# Nanobody swaps against a TetR family regulator

The nanobody covers an extended stretch near the target's N terminus, along with neighboring helices and a loop that mix small hydrophobic side chains with charged ones. The target is a TetR family transcriptional regulator from Pseudomonadota.

Target sequence: MAKTHPDVRQESRSDRVRTQILETASGLFYRNGVRAVGMEQIVAESGIAKTTIYRHFETKDALIEAFLQKEDAEFWAQWDAVVGDASGLEALDRLSLWIGNRVRRDGYRGCPQLNLAAEYADESHPARIVARAHKAEMFRRLSLLCAGQGGTDADEQAMRIALFFDGVFMSGGRLNDRDAPELVRRAVRRLAAP

Starting nanobody: QLQLVETGGGLVKPGGSLRLSCVVSGFPFSNAQMAWVRQAPGKELEWVSSIFVEIGVTYYEDSVKGRFTISTDNAKNTLYLQMSSLKPEDTAVYYCARLIAGPKYYIIYHWGQGTQVTVSS

A model of the two together, with the target as the first chain:
């Protein structure tokens, strides 16, 4: 159920420093890939001393994990806003139009979860666990939207749509000069058909 | 480098109207979740309204629904709050804010210096 309004809170000073570190690191990680970004770059860009960064994030892996958790939370917040009270094919249409527009945003460089998975072969890496959970949650949500009732057809439809969305997220700018929202909507409609 | 500059506050009589503006720079405005929050004297910050700029979805605190309208001009990186049917209870400093999603709630990440709204006879 969508909330009638967001729960919004002010942070403590310590929490603001943590958020600043994470916002800076997230920008660098997304633009450059996580392997290419050293702690020295985060220090330089944030102006926050390395010792302070490590006080909030014990390791670079912890910071990478937090980056994906932040991206996950932001994605679902927007997904929920897009879907609203819609269900079934109406919800799928709204999501399709949104995703088609999303991949044409300035600076869009693919799904951060898939980008991370491509950089790390180790499935037990904490950030890989976040990425896997993110995609499992997407499948779960799509299965509910595809179900008029439970069943293997809804799960199969949801998996086809999930894989198609991954392809759209990773389209590499190929959709920038197309009617991507309508293209995605039409494709999803076909994938959702019995 | 990130800047949020609020304007448009002032003194109005009950039943009056004001339009608050907030010019934003230093982050991608069209991708942001933006909000108006307010703080009355001796009270904690209160969320008033928010908008997912990209998709235009808006939310309002119950006491302002039907009286306040949040909107954007994305070409000018500007957030607005149109306030009408103002009440003395609306007296507060109003802040323009960027929200970010947390695990359970939204976090006010940045806000401006605020603009005073006073509703009084």

All structures and binding changes here come from computation, and none is measured at the bench. Residues are numbered sequentially along each chain, not by an antibody scheme. Each candidate makes swaps in the template, the best nanobody so far.

## 1. F52L/I108D

F52 in CDR2 rests against target A77, Q78 and A81. I108 in CDR3 touches target V8 and R9, forming a backbone hydrogen bond with the latter. After these swaps, predicted affinity is far lower, and the template stays. The binder cannot be placed reliably. Either swap could remove important hydrophobic contact.

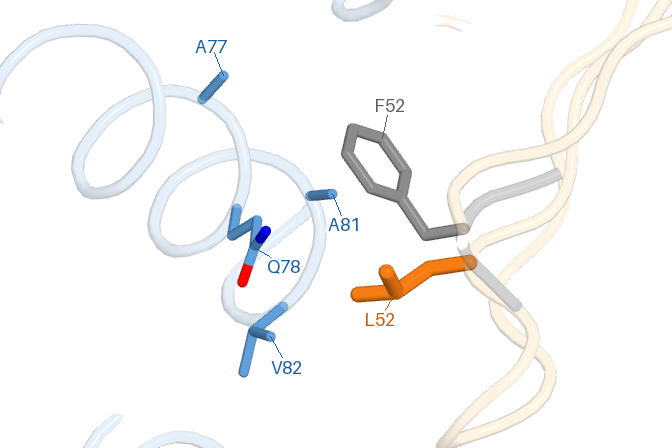
F52L near target A77, Q78, A81 and V82, with the old side chain gray, the new one orange and target residues blue. Each close-up shows one of several predicted models, with close polar atoms joined by dashes; the description keeps to bonds found in a majority of the models.

## 2. R98F/Y109H

In CDR3, R98 forms a salt bridge with target E23, while Y109 lies against target T19 and E23. With this pair, the modelled interface becomes much weaker, so neither is kept. No dependable complex emerges. Both swaps alter the same patch, and their effects cannot be separated.

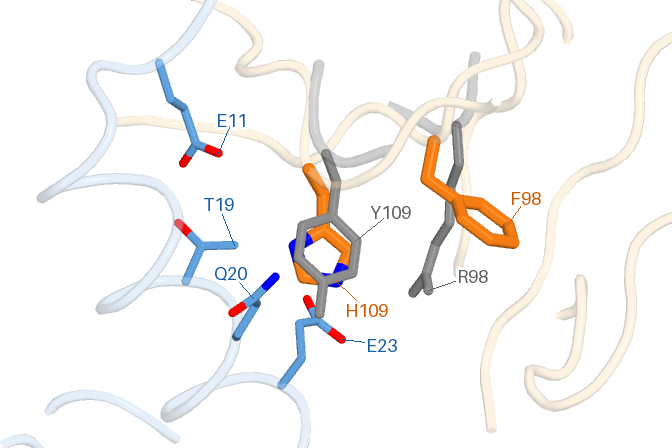
R98F/Y109H near target E11, T19, Q20 and E23.

## 3. S50N/F52H

S50 in CDR2 grazes target P6, and F52 covers target A77, Q78 and A81. The pair is worth a look because it impairs predicted binding; the template stands. N50 still grazes P6, but H52 loses its packing against Q78, and other contacts shift. The smaller, more polar histidine may suit this alanine-rich surface less well.

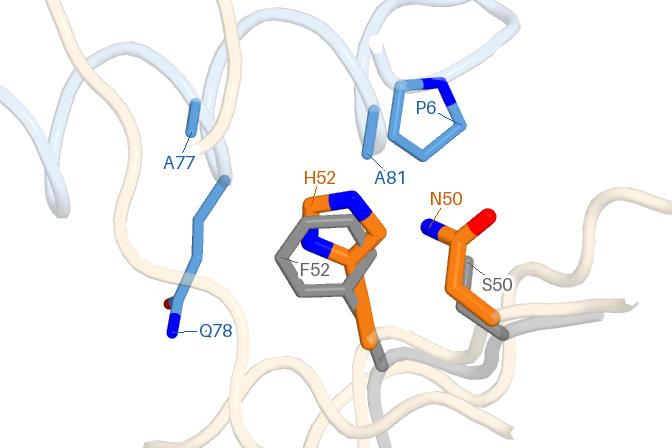
S50N/F52H near target P6, A77, Q78 and A81.

## 4. Y59S/L99V

Y59 in CDR2 contacts target T4 and P6, and L99 in CDR3 meets target V8. After the swaps, computed affinity drops sharply, and both are discarded. The binder's placement is uncertain, but shortening both side chains plausibly leaves the target's N-terminal stretch poorly covered.

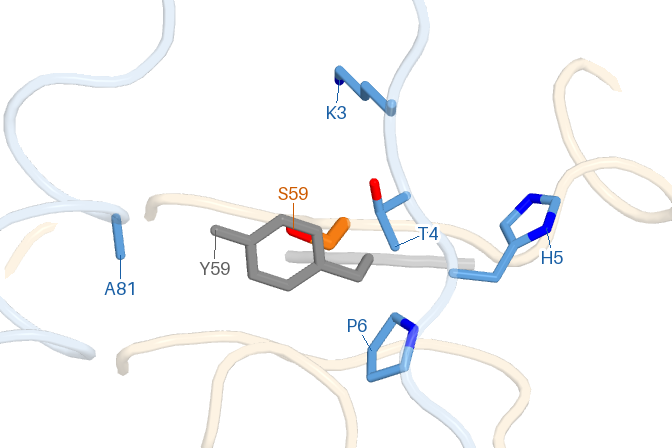
Y59S near target K3, T4, H5, P6 and A81.

## 5. V57W/Y109T

V57 in CDR2 touches target A81, and Y109 touches target T19 and E23. Under these swaps, the predicted interface becomes far weaker, leaving the template unchanged. There is no trustworthy structure to inspect. Tryptophan might crowd the helix, or threonine might be too short to replace tyrosine.

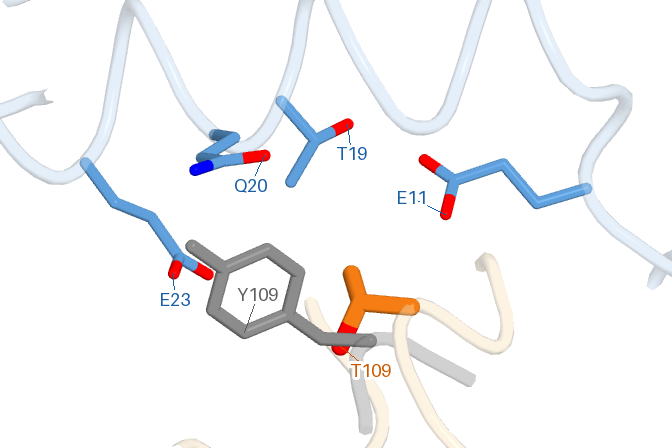
Y109T near target E11, T19, Q20 and E23.

## 6. G102L/K104G

In CDR3, G102 brushes target A73, while K104 has no consistent partner. This pair merits attention because it improves predicted binding, and it becomes the template. L102 and G104 only skim target A73 and D7, respectively. Elsewhere, binder N31 gains a hydrogen bond to target R105, binder I100 reaches target E23, and binder I108 loses packing against target R9. The swapped residues' contacts do not explain the gain; a change in loop shape might.

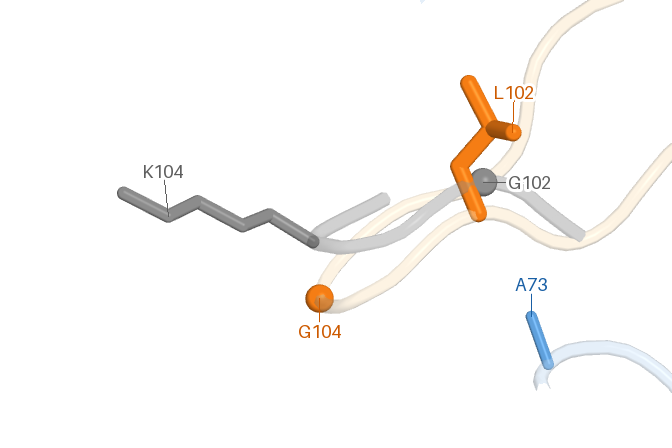
G102L/K104G near target A73.

## 7. G104R/Y109D

G104 skims target D7, and Y109 now contacts target T19, Q20 and E23. After these swaps, expected affinity is much lower, so the template stays. R104 still only skims D7. D109 puts a negative charge beside target E23, which also loses contact with binder I100. Repulsion and lost packing are likely contributors.

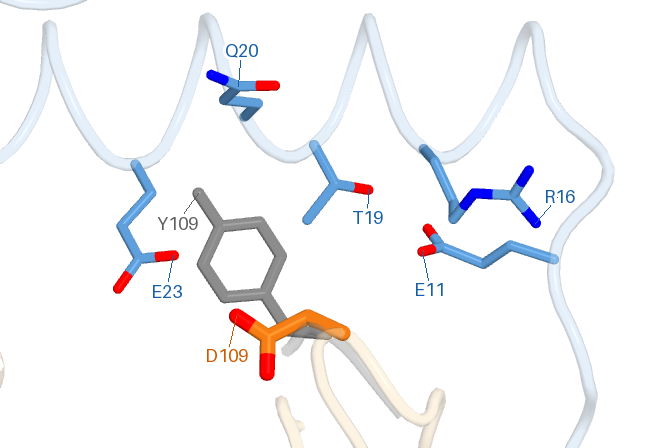
Y109D near target E11, R16, T19, Q20 and E23.

## 8. N31Q/I100W

N31 in CDR1 lies against target R105 and hydrogen-bonds to it. I100 in CDR3 contacts target E23 and K70. With these swaps, the modelled interface is about as strong as before, and the template holds. Q31 keeps the contact but loses the hydrogen bond, while W100 adds target T19 and L22. The changes may offset each other, or both may matter little.

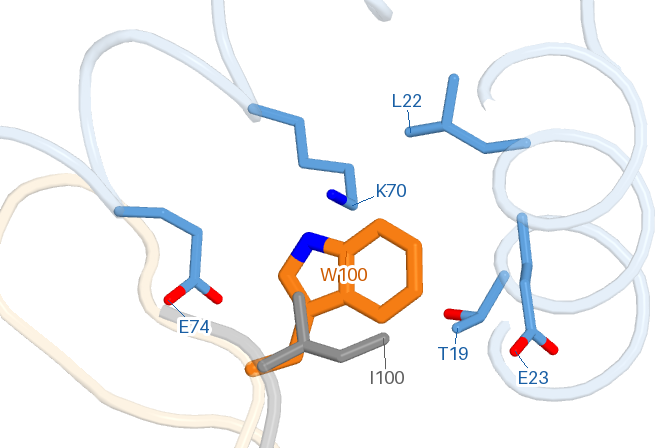
I100W near target T19, L22, E23, K70 and E74.

## 9. N31W/I100K

Again N31 starts against target R105, and I100 against target E23 and K70. The candidate is notable for impairing predicted binding and is dropped. W31 touches R105 without a hydrogen bond. K100 forms salt bridges with target E23 and E74, but binder R98 loses its own, and binder Y109 leaves target Q20. The new bridges may not repay the cost of stripping water from lysine, though W31 could also be responsible.

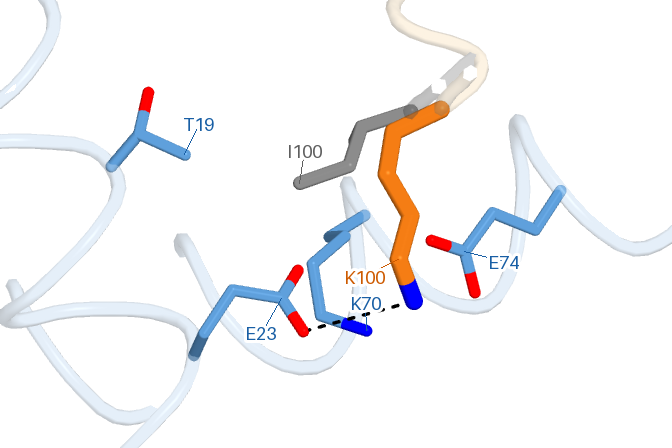
I100K near target T19, E23, K70 and E74.

## 10. N31E/I107V

N31 hydrogen-bonds to target R105, and I107 in CDR3 touches target E11 and T19. After the swaps, predicted affinity is higher, making this the template. E31 forms a salt bridge with R105, while V107 retains only E11. Charge pairing is a plausible reason, although neither swap is tested alone.

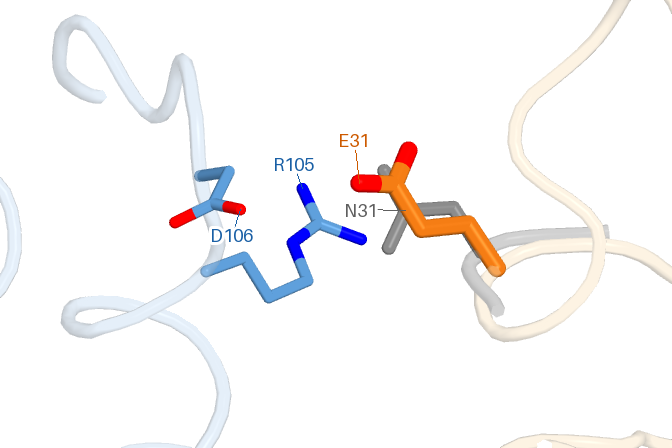
N31E near target R105 and D106.

## 11. R98N/Y105F

R98 pairs with target E23, and Y105 in CDR3 leans on target D7 and R9. Under these swaps, the computed interface becomes neither clearly stronger nor weaker, so the template stays. N98 has no stable target contact, while F105 keeps both partners. The salt bridge and the tyrosine hydroxyl appear dispensable here.

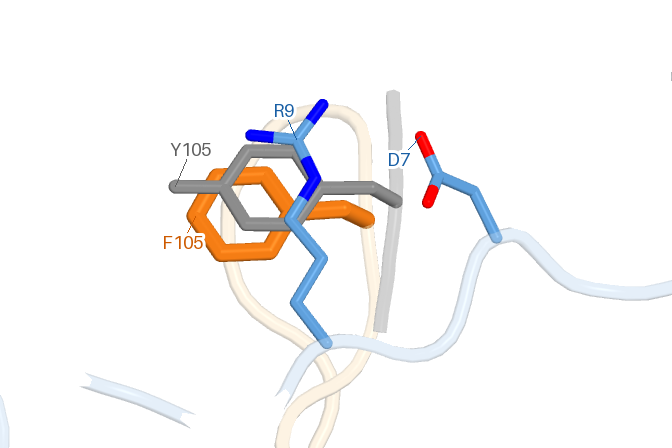
Y105F near target D7 and R9.

## 12. Y105R/Y109L

Binder Y105 contacts target D7 and R9, and Y109 covers target T19, Q20 and E23. The pair deserves a look because it improves modelled binding, and both swaps enter the template. Binder R105 trades the old contacts for a salt bridge with target E11, and L109 keeps E23. The new bridge may outweigh the losses, which include binder I100's packing against target E23 and binder I108's backbone bond to target R9.

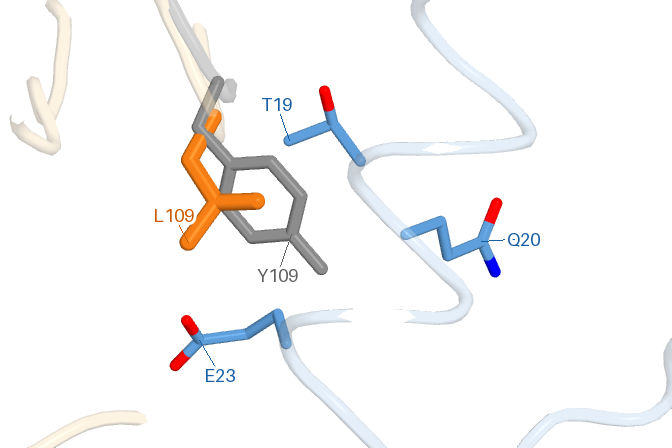
Y109L near target T19, Q20 and E23.

## 13. S50K/I100R

S50 now has no regular target contact, and I100 lightly touches target T19, E23, K70 and E74. After the swaps, predicted affinity is far lower, and neither is kept. R100 bridges to E23 and E74 but sits against the positive K70. K50 finds no partner, and binder Y106 loses its backbone bond to target R9 and its contact with target A77. Either new charge may unsettle CDR3.

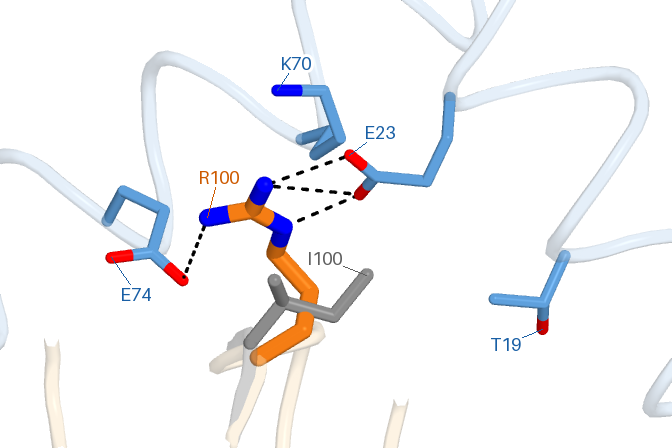
I100R near target T19, E23, K70 and E74.

## 14. G56D/I100L

G56 in CDR2 makes no lasting contact, and I100 grazes target T19, E23, K70 and E74. With this pair, predicted interface strength is essentially unchanged, and the template stays. D56 remains unengaged, while L100 settles against K70 and E74. Closer packing here seems to add little.

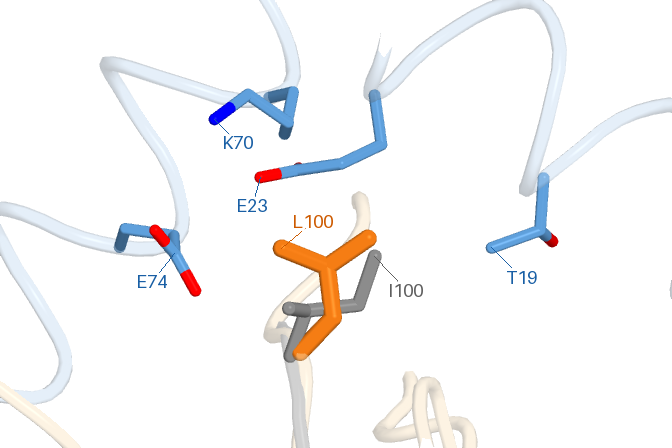
I100L near target T19, E23, K70 and E74.

## 15. V53P/I100L

V53 in CDR2 lacks a consistent partner, and I100 grazes the same target patch. The pair is of interest because it leaves computed binding about level, so the template stands. P53 stays unengaged, and L100 again meets target K70 and E74. Binder I55 trades target A81 for W98, and binder Y106 loosens from target V8 and R9, with no evident net effect.

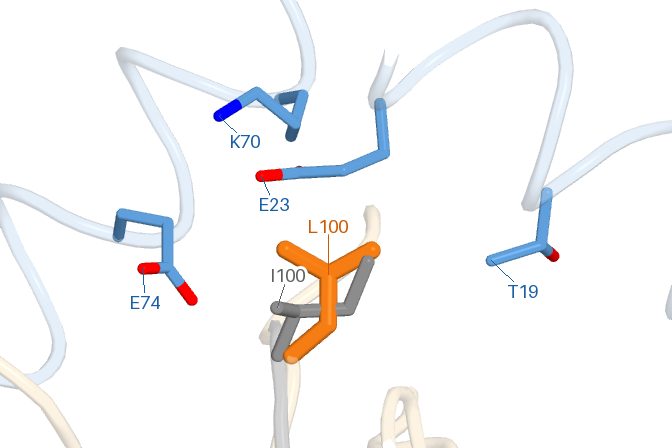
I100L beside target T19, E23, K70 and E74.

## The resulting design

Candidate 12 is the best overall, carrying N31E/G102L/K104G/Y105R/I107V/Y109L. Its predicted binding is far better than the starting nanobody's, and its interface is modelled with confidence.

Final sequence: QLQLVETGGGLVKPGGSLRLSCVVSGFPFSEAQMAWVRQAPGKELEWVSSIFVEIGVTYYEDSVKGRFTISTDNAKNTLYLQMSSLKPEDTAVYYCARLIALPGRYVILHWGQGTQVTVSS

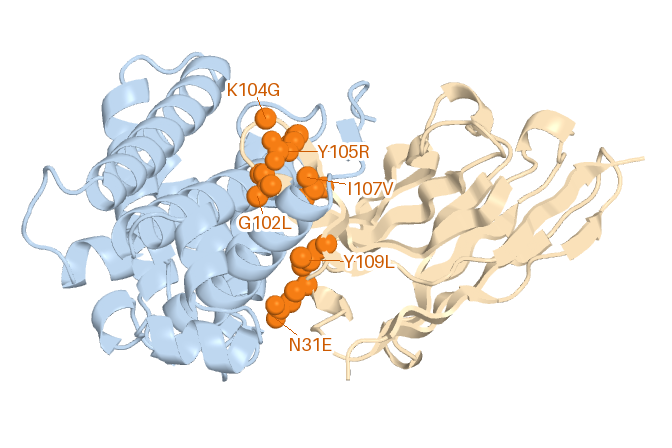
The final complex, with the target pale blue, the binder pale orange and side chains that differ from the start as orange spheres.

## What this target wants

In the models, binder Y106 pairs its backbone with target D7 and R9, while binder W47, L99 and I108 gather around target V8. Binder F52, I55 and V57 cover the helix around target A81. The predictions favor keeping these aromatic and hydrophobic side chains, along with tyrosine or leucine at binder position 109.

Around that core, they favor glutamate at binder position 31 near target R105, although that salt bridge is not retained in the final model, and arginine at binder position 105 facing target E11. Binder L102 and G104 are favored together. Binder position 100 tolerates isoleucine, leucine or tryptophan.

Because swaps come in pairs, individual preferences remain inferences. The predictions disfavor designs that shrink the hydrophobic core or make it polar, put aspartate at binder position 109 beside target E23, or place a positive charge at binder position 100, even when it makes new salt bridges.